User: How can a nanobody grip a site where exposed hydrophobic side chains lie among acidic ones? The target is a sugar ABC transporter ATP-binding protein.

Target sequence: MSKSLKDLIASDIDLVFMQLEDFGEVHKIEGKSITIIIDNDTLVTMKNGNILGVAESDTLIFARTEDLEGEKAPGSALNVDGRECTVDSWAENLGITQIALHHTRMV

Starting nanobody: QVQLVESGGGLVQAGGSLRLSCAASGITISTYYMAWYRQDPGKQRALVARITTSGSTKYDDSVKGRFTISRDNAKNTVHLQMNSLKPEDTAVYYCNAFLILLLAPYWGQGTQVTVSS

This is the structural model for those sequences.
């Protein structure tokens, strides 16, 4: 009996979640300890590909969507490891949230 | 089409060494996180070692100091040097490539490592 498309997608998501845990590290996001991947090399690739909204970003993170307290609009504040950041983009795909942000300058 | 092909497994006596290799085609590994996983019969795959695009490494506690993961981006290969092998290291070992931007893991076919006491 062949698996449905929905079953195949669900199985792939479980593997992606496992790999988020394996490759990720615990950070505090809005005071909550969650596992994220910080991948600034991918951010450089996105900038070179002219991906909208990330030109000013210095940090790219990936997290399980269910670990986050809900989507924040570009320009919103986000605290990361005790430091104030500004959201530049916020996107979700298959239960993983991708956030581009920059550290808010304190002058 | 992406392929990861593992080699270097086999039967070795306890205390011995093996070097696993993973040759990649269809991708350029320089932008991928690379890893070795193991699978015991009836169990889920478990991380043994991973290496980031920048070369940062992470190991399971049971293999620290005995195993070394490395990547050769010029040859499009990743390796696992396995020293001081123990019978409990017996498993099928899988090469893994993960591109976080696409959330898309690729897996090899696996190579059997058997450590006799």
């Amino acid at each position: 009996m062949s698996k449905s498309l929905k079953d195949l997608i669900a199985s792939d998501i479980d593997l992606v979640f496992m790999q988020l845990e394996d490759f990720g590290e615990v950070h505090k996001i809005e005071g909550k300890s969650i596992t994220i991947i910080i991948d600034n090399d991918t951010l450089v690739t996105m900038k070179n590909g002219n991906i909208l909204g990330v030109a000013e970003s210095d940090t790219l993170i990936f997290a399980r969507t269910e670990d986050l307290e809900g989507e924040k609009a570009p320009g919103s504040a986000l605290n990361v490891d005790g430091r104030e950041c500004t959201v530049d983009s916020w996107a979700e795909n298959l239960g993983i949230t991708q956030i581009a942000l920059h550290h808010t300058r304190m002058v | 089409q992406v392929q990861l092909v593992e080699s270097g497994g086999g039967l070795v006596q306890a205390g011995g060494s093996l070097r696993l290799s993973c040759a990649a085609s269809g991708i350029t590994i320089s932008t991928y996180y690379m890893a070795w996983y193991r699978q015991d019969p009836g169990k889920q795959r478990a991380l043994v070692a991973r290496i980031t695009t920048s070369g940062s490494t992470k190991y399971d506690d049971s293999v620290k100091g005995r195993f070394t993961i490395s990547r050769d981006n010029a040859k499009n290969t990743v390796h696992l040097q396995m020293n001081s092998l123990k019978p409990e290291d017996t498993a099928v070992y899988y090469c893994n490539a993960f591109l976080i931007l696409l959330l898309a893991p690729y897996w090899g076919q696996g190579t059997q490592v058997t450590v006799s006491s």

Model: It has to cover the greasy patches without burying polar groups unpartnered. Initially, the binder's CDR3 lies against hydrophobic target residues such as Val16, Ile37 and Phe62, while CDR1, CDR2 and the framework surround the target's Asp22 and Phe23. Every structure and binding outcome here is a computational prediction, not an assay result. Numbering is sequential along each chain, and each variant is compared with the baseline, the best design so far.

User: How would you describe the impact of N96V on binding?

Model: Strongly negative, most likely. The binder's Asn96, in CDR3, hydrogen-bonds to the target's Gln19. Valine cannot do that, which may be why no reliable complex is predicted.

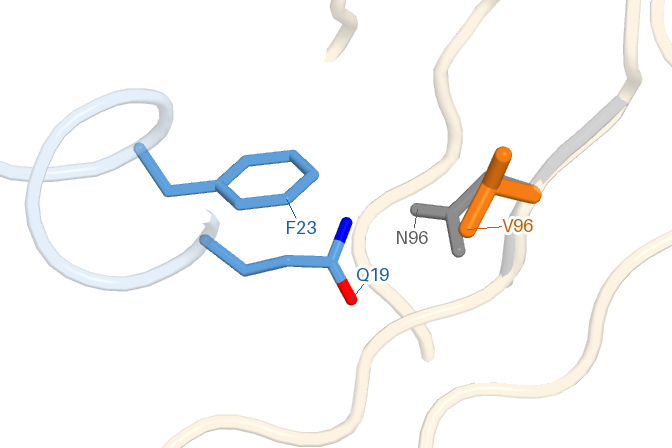
N96V overlaid on the earlier pose near target Gln19 and Phe23, with the old side chain gray, the new one orange and target residues blue. Each close-up shows one of several predicted models, with close polar atoms joined by dashes; the description keeps to bonds found in a majority of the models.

User: True or false: L101S strengthens predicted binding.

Model: False; it is essentially unchanged in the prediction. This CDR3 leucine rests on target Thr42, whereas serine touches Phe62, and binder Ile100 gains target Ile96. Leucine apparently contributes little here, so it stays without advantage.

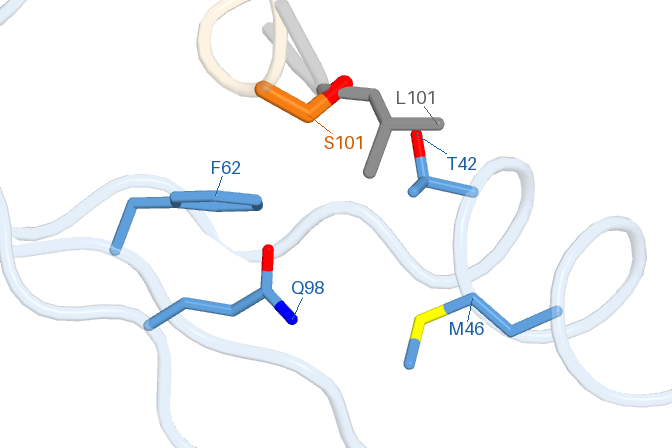
L101S beside target Thr42, Met46 and Phe62.

User: What do L103F and P105R together do to the strength of the complex?

Model: They are predicted to strengthen it, and become part of the baseline. Both lie in CDR3. Phe103 keeps leucine's contacts with target Val16 and Ile96 and adds Ile13 and Leu94. Proline only grazed target Gln19, while Arg105 lies along Leu15, Val16 and Gln19 and forms a salt bridge with Asp12. Binder Arg50 also gains a salt bridge to target Glu25. Wider hydrophobic coverage and charge pairing could both help, but their shares are unknown.

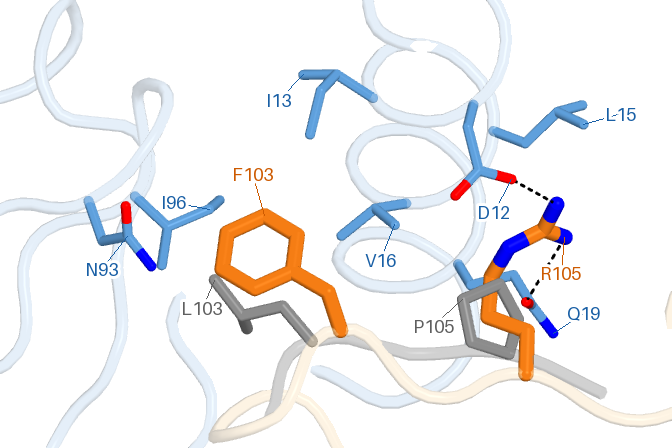
L103F and P105R among target Asp12, Ile13, Val16 and Ile96.

User: How does F98L affect binding?

Model: Very badly, most likely. The binder's Phe98, in CDR3, sits against target Val16, Gln19 and Phe23. With leucine, no convincing pose emerges, suggesting that a smaller aliphatic group cannot replace the flat ring.

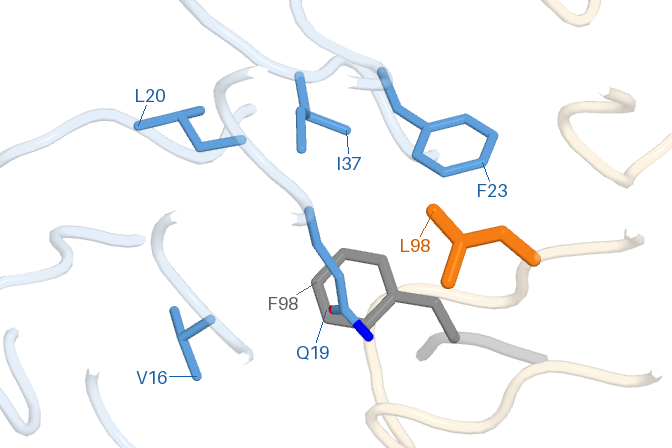
F98L near target Val16, Gln19 and Phe23.

User: True or false: S54Y with K58Y improves predicted binding.

Model: False; it is expected to get much weaker, with no dependable pose. In CDR2, Ser54 only brushes target Asp41, but Lys58 hydrogen-bonds to the backbone of target Glu21, Asp22 and Gly24. Tyrosine cannot mimic an ammonium group among carbonyls, though added bulk at 54 could also matter.

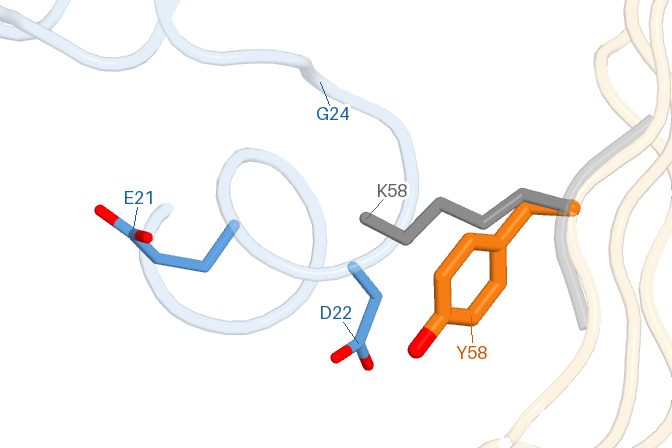
K58Y overlaid on the earlier pose at target Glu21, Asp22 and Gly24.

User: What does F103W with R105G do to the complex?

Model: Nothing notable to its predicted strength, so the baseline stands. Trp103 leaves target Ile13 and Leu94, reaches Leu20, Ile37 and Phe62, and hydrogen-bonds to the Val16 backbone. Glycine gives up arginine's contacts, including the Asp12 salt bridge, and binder Tyr37 and Asn96 lose their bonds to target Gln19. Gains and losses may cancel.

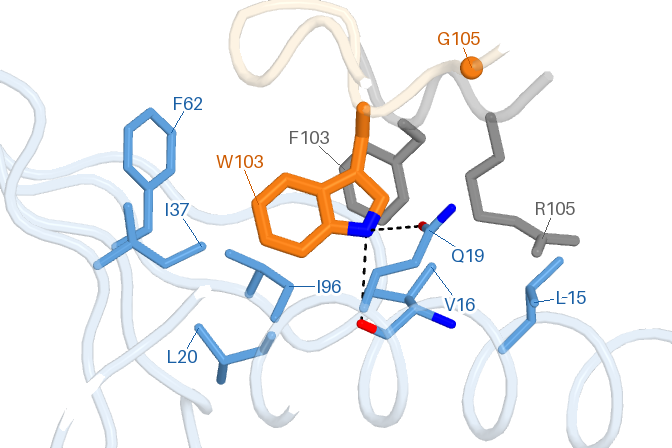
F103W and R105G near target Val16, Leu20, Ile37 and Phe62.

User: How would you describe the impact of L101W?

Model: Positive for binding, most likely, and it joins the baseline. Leucine now touches target Thr42 and Phe62; tryptophan keeps both and extends over Thr45 and Met46. Since serine made little difference, the benefit probably comes from covering helix surface that smaller residues cannot reach.

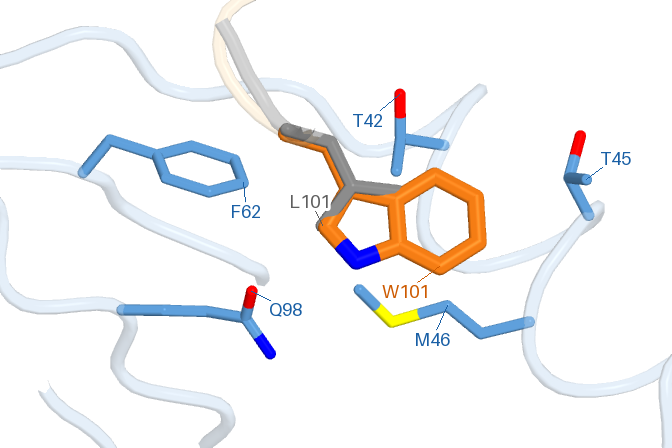
L101W against target Thr42, Thr45, Met46 and Phe62.

User: True or false: Y33G with R50Q strengthens predicted binding.

Model: False; it falls sharply in the prediction, and no trustworthy pose remains. Tyr33 in CDR1 contacts target Phe23 and Ile37 and hydrogen-bonds to the Ile38 backbone. Arg50 in CDR2 lies against Phe23, bonds to its backbone and pairs with Glu25. Losing the ring, the charge or both could be responsible.

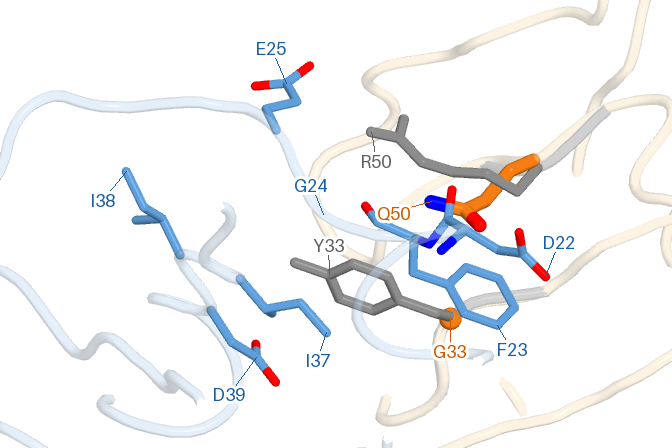
Y33G and R50Q overlaid on the earlier pose around target Phe23, Glu25 and Ile37.

User: What does I100L do to the strength of the complex?

Model: It is predicted to weaken it greatly. Ile100, in CDR3, nestles among target Leu20, Ile37, Phe62 and Ile96; leucine retains only Phe62 and Ile96. Binder Phe98 also loses target Val16. The two side chains are isomers, so branching pattern appears to matter in this pocket.

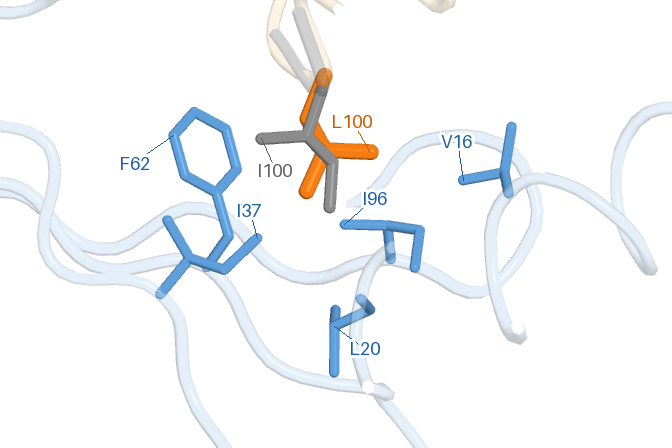
I100L among target Leu20, Ile37, Phe62 and Ile96.

User: How would Y33F with F98L affect binding?

Model: Very negatively, most likely, with no credible pose. The pair removes the hydroxyl that can bond to the target's Ile38 backbone and the ring lying on Val16, Gln19 and Phe23. F98L was already damaging alone, so this says little about Y33F.

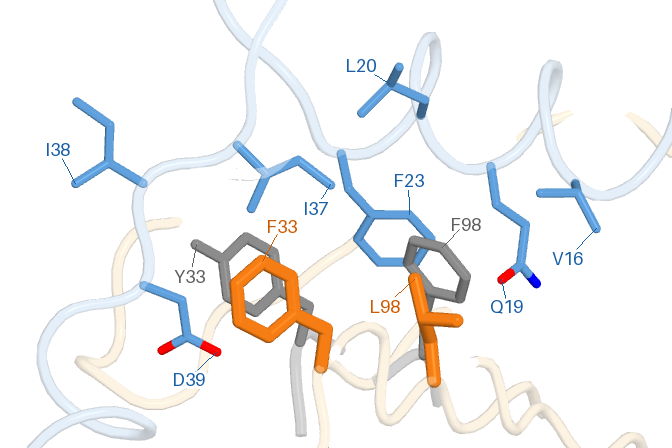
Y33F and F98L near target Val16, Phe23, Ile37 and Ile38.

User: True or false: R50E with K58F improves predicted binding.

Model: False; it is computed to be far weaker, without a reliable pose. Glutamate puts a negative charge where arginine paired with target Glu25, and phenylalanine cannot donate lysine's hydrogen bonds to the backbone from Glu21 to Gly24. Either could upset this acidic stretch.

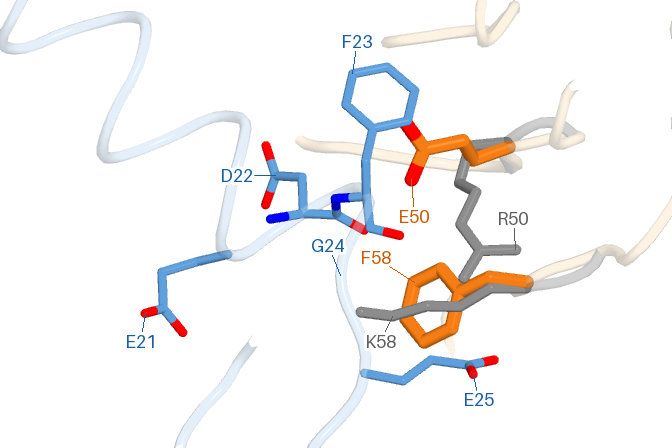
R50E and K58F overlaid on the earlier pose near target Glu21, Asp22, Gly24 and Glu25.

User: What does F103L with R105Y do to the complex?

Model: It weakens it, according to the prediction. Phe103 touches target Val16, Asn93, Leu94 and Ile96, but leucine keeps just Leu94. Tyr105 still covers Leu15 and Val16, yet trades the Asp12 salt bridge for a hydrogen bond and loses the bond to Gln19. Both positions plausibly contribute.

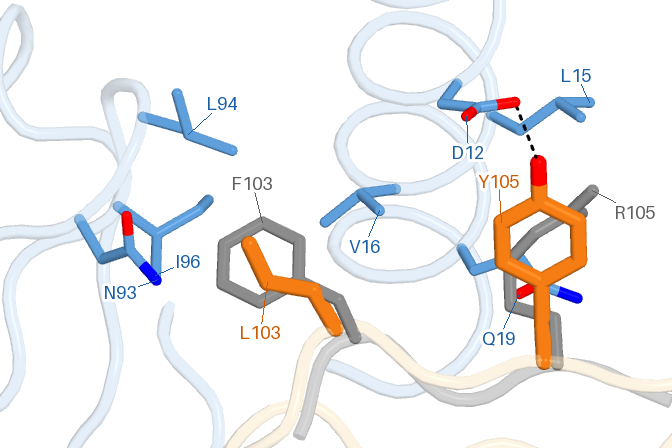
F103L and R105Y near target Asp12, Val16, Leu94 and Ile96.

User: How would you describe the impact of F98I with I100A?

Model: Severely negative for binding, most likely; no convincing complex forms in the model. The changes remove the ring beside target Phe23 and shrink the side chain between Leu20, Ile37 and Phe62, probably leaving gaps in the hydrophobic center.

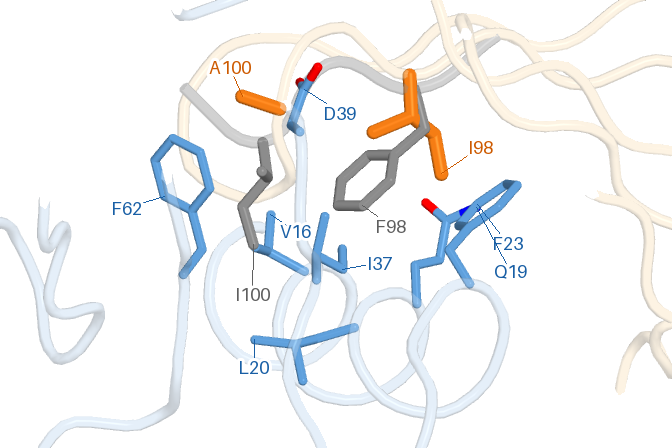
F98I and I100A overlaid on the earlier pose near target Leu20, Phe23, Ile37 and Phe62.

User: True or false: R50S with W101L strengthens predicted binding.

Model: False; it is modelled as much weaker. Ser50 still touches target Phe23 but loses the backbone bond and the Glu25 salt bridge. Leu101 gives up Thr45 and Met46, and binder Ile100 loses target Ile37. Undoing L101W presumably costs something, and the missing charge may add to it.

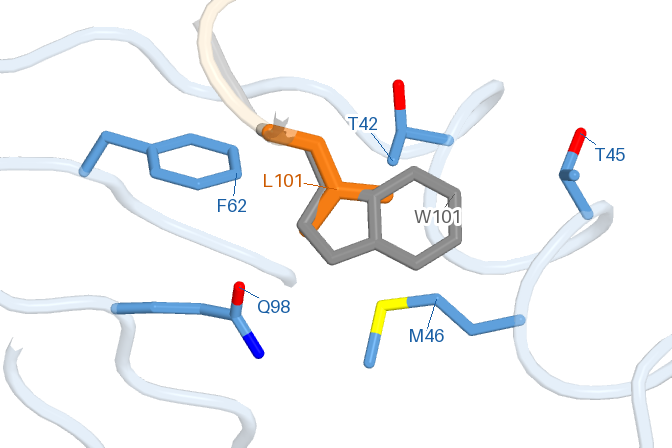
W101L beside target Thr42, Thr45, Met46 and Phe62.

User: What does F103K do to the strength of the complex?

Model: It is expected to weaken it drastically, leaving no dependable pose. Lysine brings a charge to where the ring covered target Val16, Leu94 and Ile96, and shedding its water there is probably too costly.

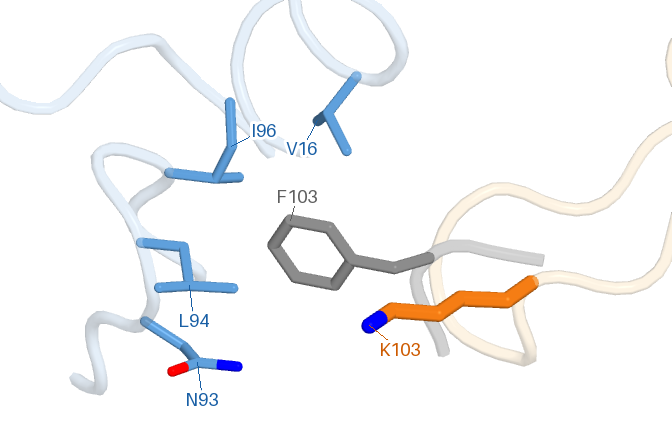
F103K near target Val16, Asn93, Leu94 and Ile96.

User: How would T53Y with I100N affect binding?

Model: Very negatively, most likely, and the pose becomes uncertain. Thr53 in CDR2 hydrogen-bonds to target Asp41, where tyrosine may be too bulky. Asn100 puts a polar amide into the greasy pocket by target Leu20 and Phe62. The two effects cannot be separated.

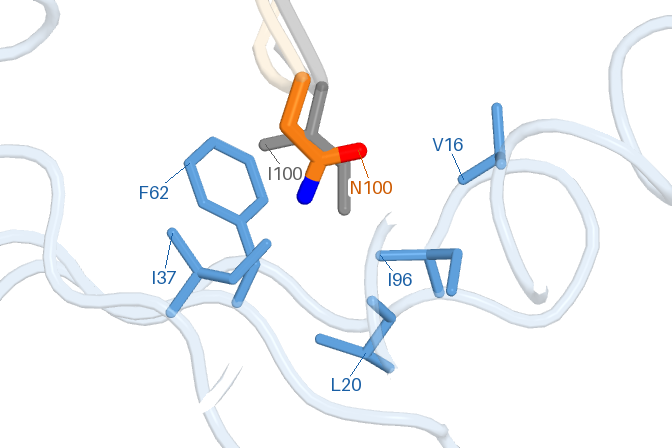
I100N among target Leu20, Ile37, Phe62 and Ile96.

User: True or false: I100M improves predicted binding.

Model: False; the prediction is weaker. Methionine keeps isoleucine's partners and adds target Val16, but binder Phe98, Phe103 and Arg105 all lose that same valine. The longer chain seems to displace its neighbors.

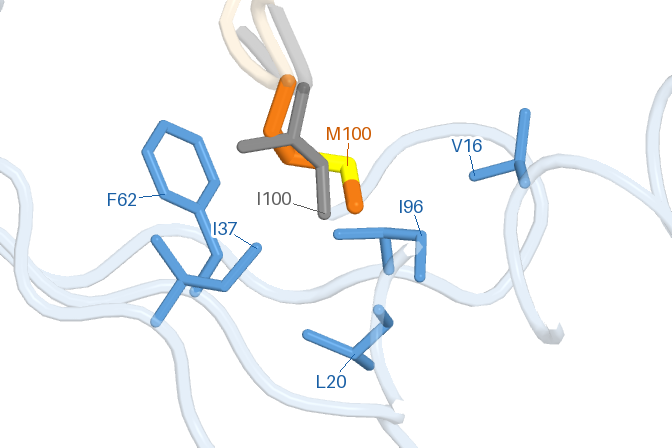
I100M among target Val16, Leu20, Ile37 and Phe62.

User: What does K58R with F103K do to the complex?

Model: It greatly lowers its predicted strength, with no credible pose. Arginine keeps the positive charge by the backbone around target Asp22, while lysine again replaces the ring on Val16 and Ile96. F103K alone did as much, so K58R cannot be judged.

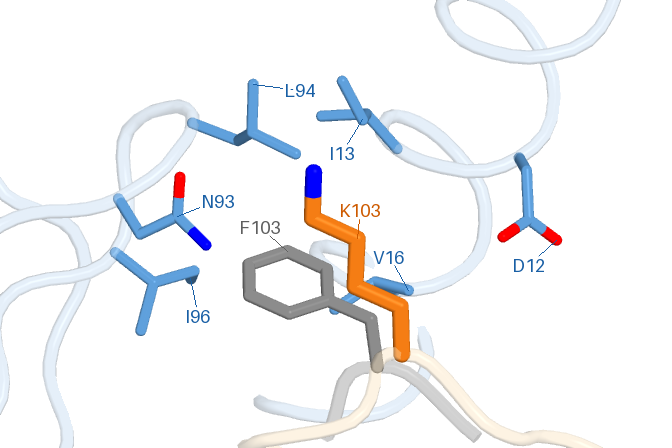
F103K overlaid on the earlier pose near target Val16, Leu94 and Ile96.

User: How would you describe the impact of Y33F alone?

Model: Strongly positive for binding, most likely, and it enters the baseline. Phenylalanine loses the hydrogen bond to the target's Ile38 backbone, keeps Phe23 and Ile37, and adds Asp39. Binder Arg50 gains a bond to the target's Gly24 backbone. Perhaps the hydroxyl cost more to bury than it repaid, though the contacts hardly explain so large a gain.

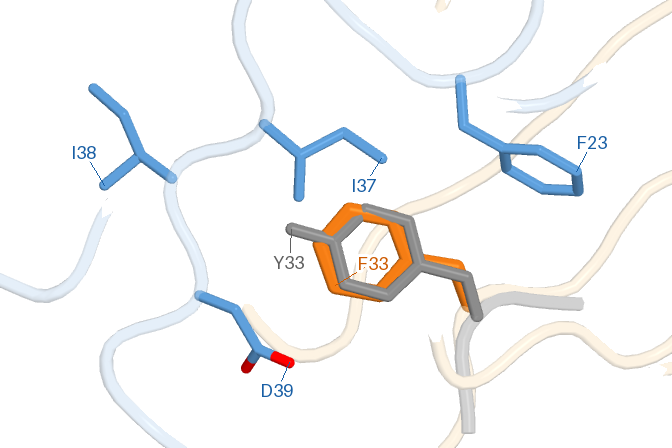
Y33F beside target Phe23, Ile37, Ile38 and Asp39.

User: Which design comes out best overall?

Model: The one carrying Y33F, L101W, L103F and P105R. It has a confidently modelled interface and is predicted to bind far better than the starting nanobody.

Final sequence: QVQLVESGGGLVQAGGSLRLSCAASGITISTYFMAWYRQDPGKQRALVARITTSGSTKYDDSVKGRFTISRDNAKNTVHLQMNSLKPEDTAVYYCNAFLIWLFARYWGQGTQVTVSS

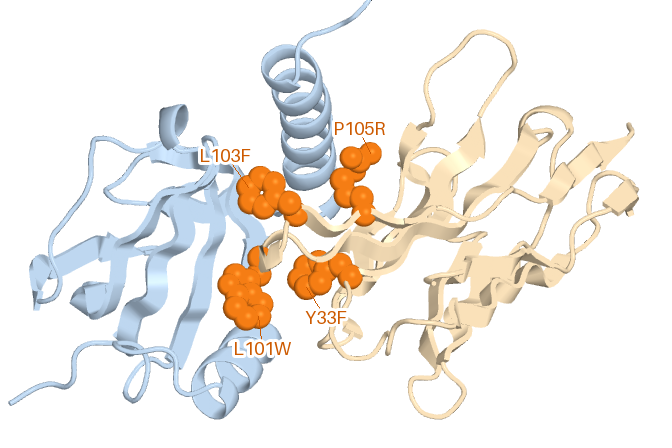
The whole final complex, with the target pale blue, the binder pale orange and the changed side chains as orange spheres.

User: What does this target want from a binder?

Model: The predictions favor a closely fitted hydrophobic center. On the binder, that means phenylalanine at 33 and 98 around target Phe23, isoleucine at 100 in the Leu20, Ile37 and Phe62 pocket, tryptophan at 101 reaching Thr45 and Met46, and an aromatic ring at 103 on Val16 and Ile96.

Around it, they favor polar partners: binder Asn96 for target Gln19, Thr53 for Asp41, Lys58 for the backbone around Asp22, and Arg50 and Arg105 for Glu25 and Asp12. Of these, only Asn96 was changed alone, so the others are less certain.

They argue against leucine at 98, valine at 96, lysine at 103, stripping positive charge from CDR2, and even similar hydrophobic replacements at 100.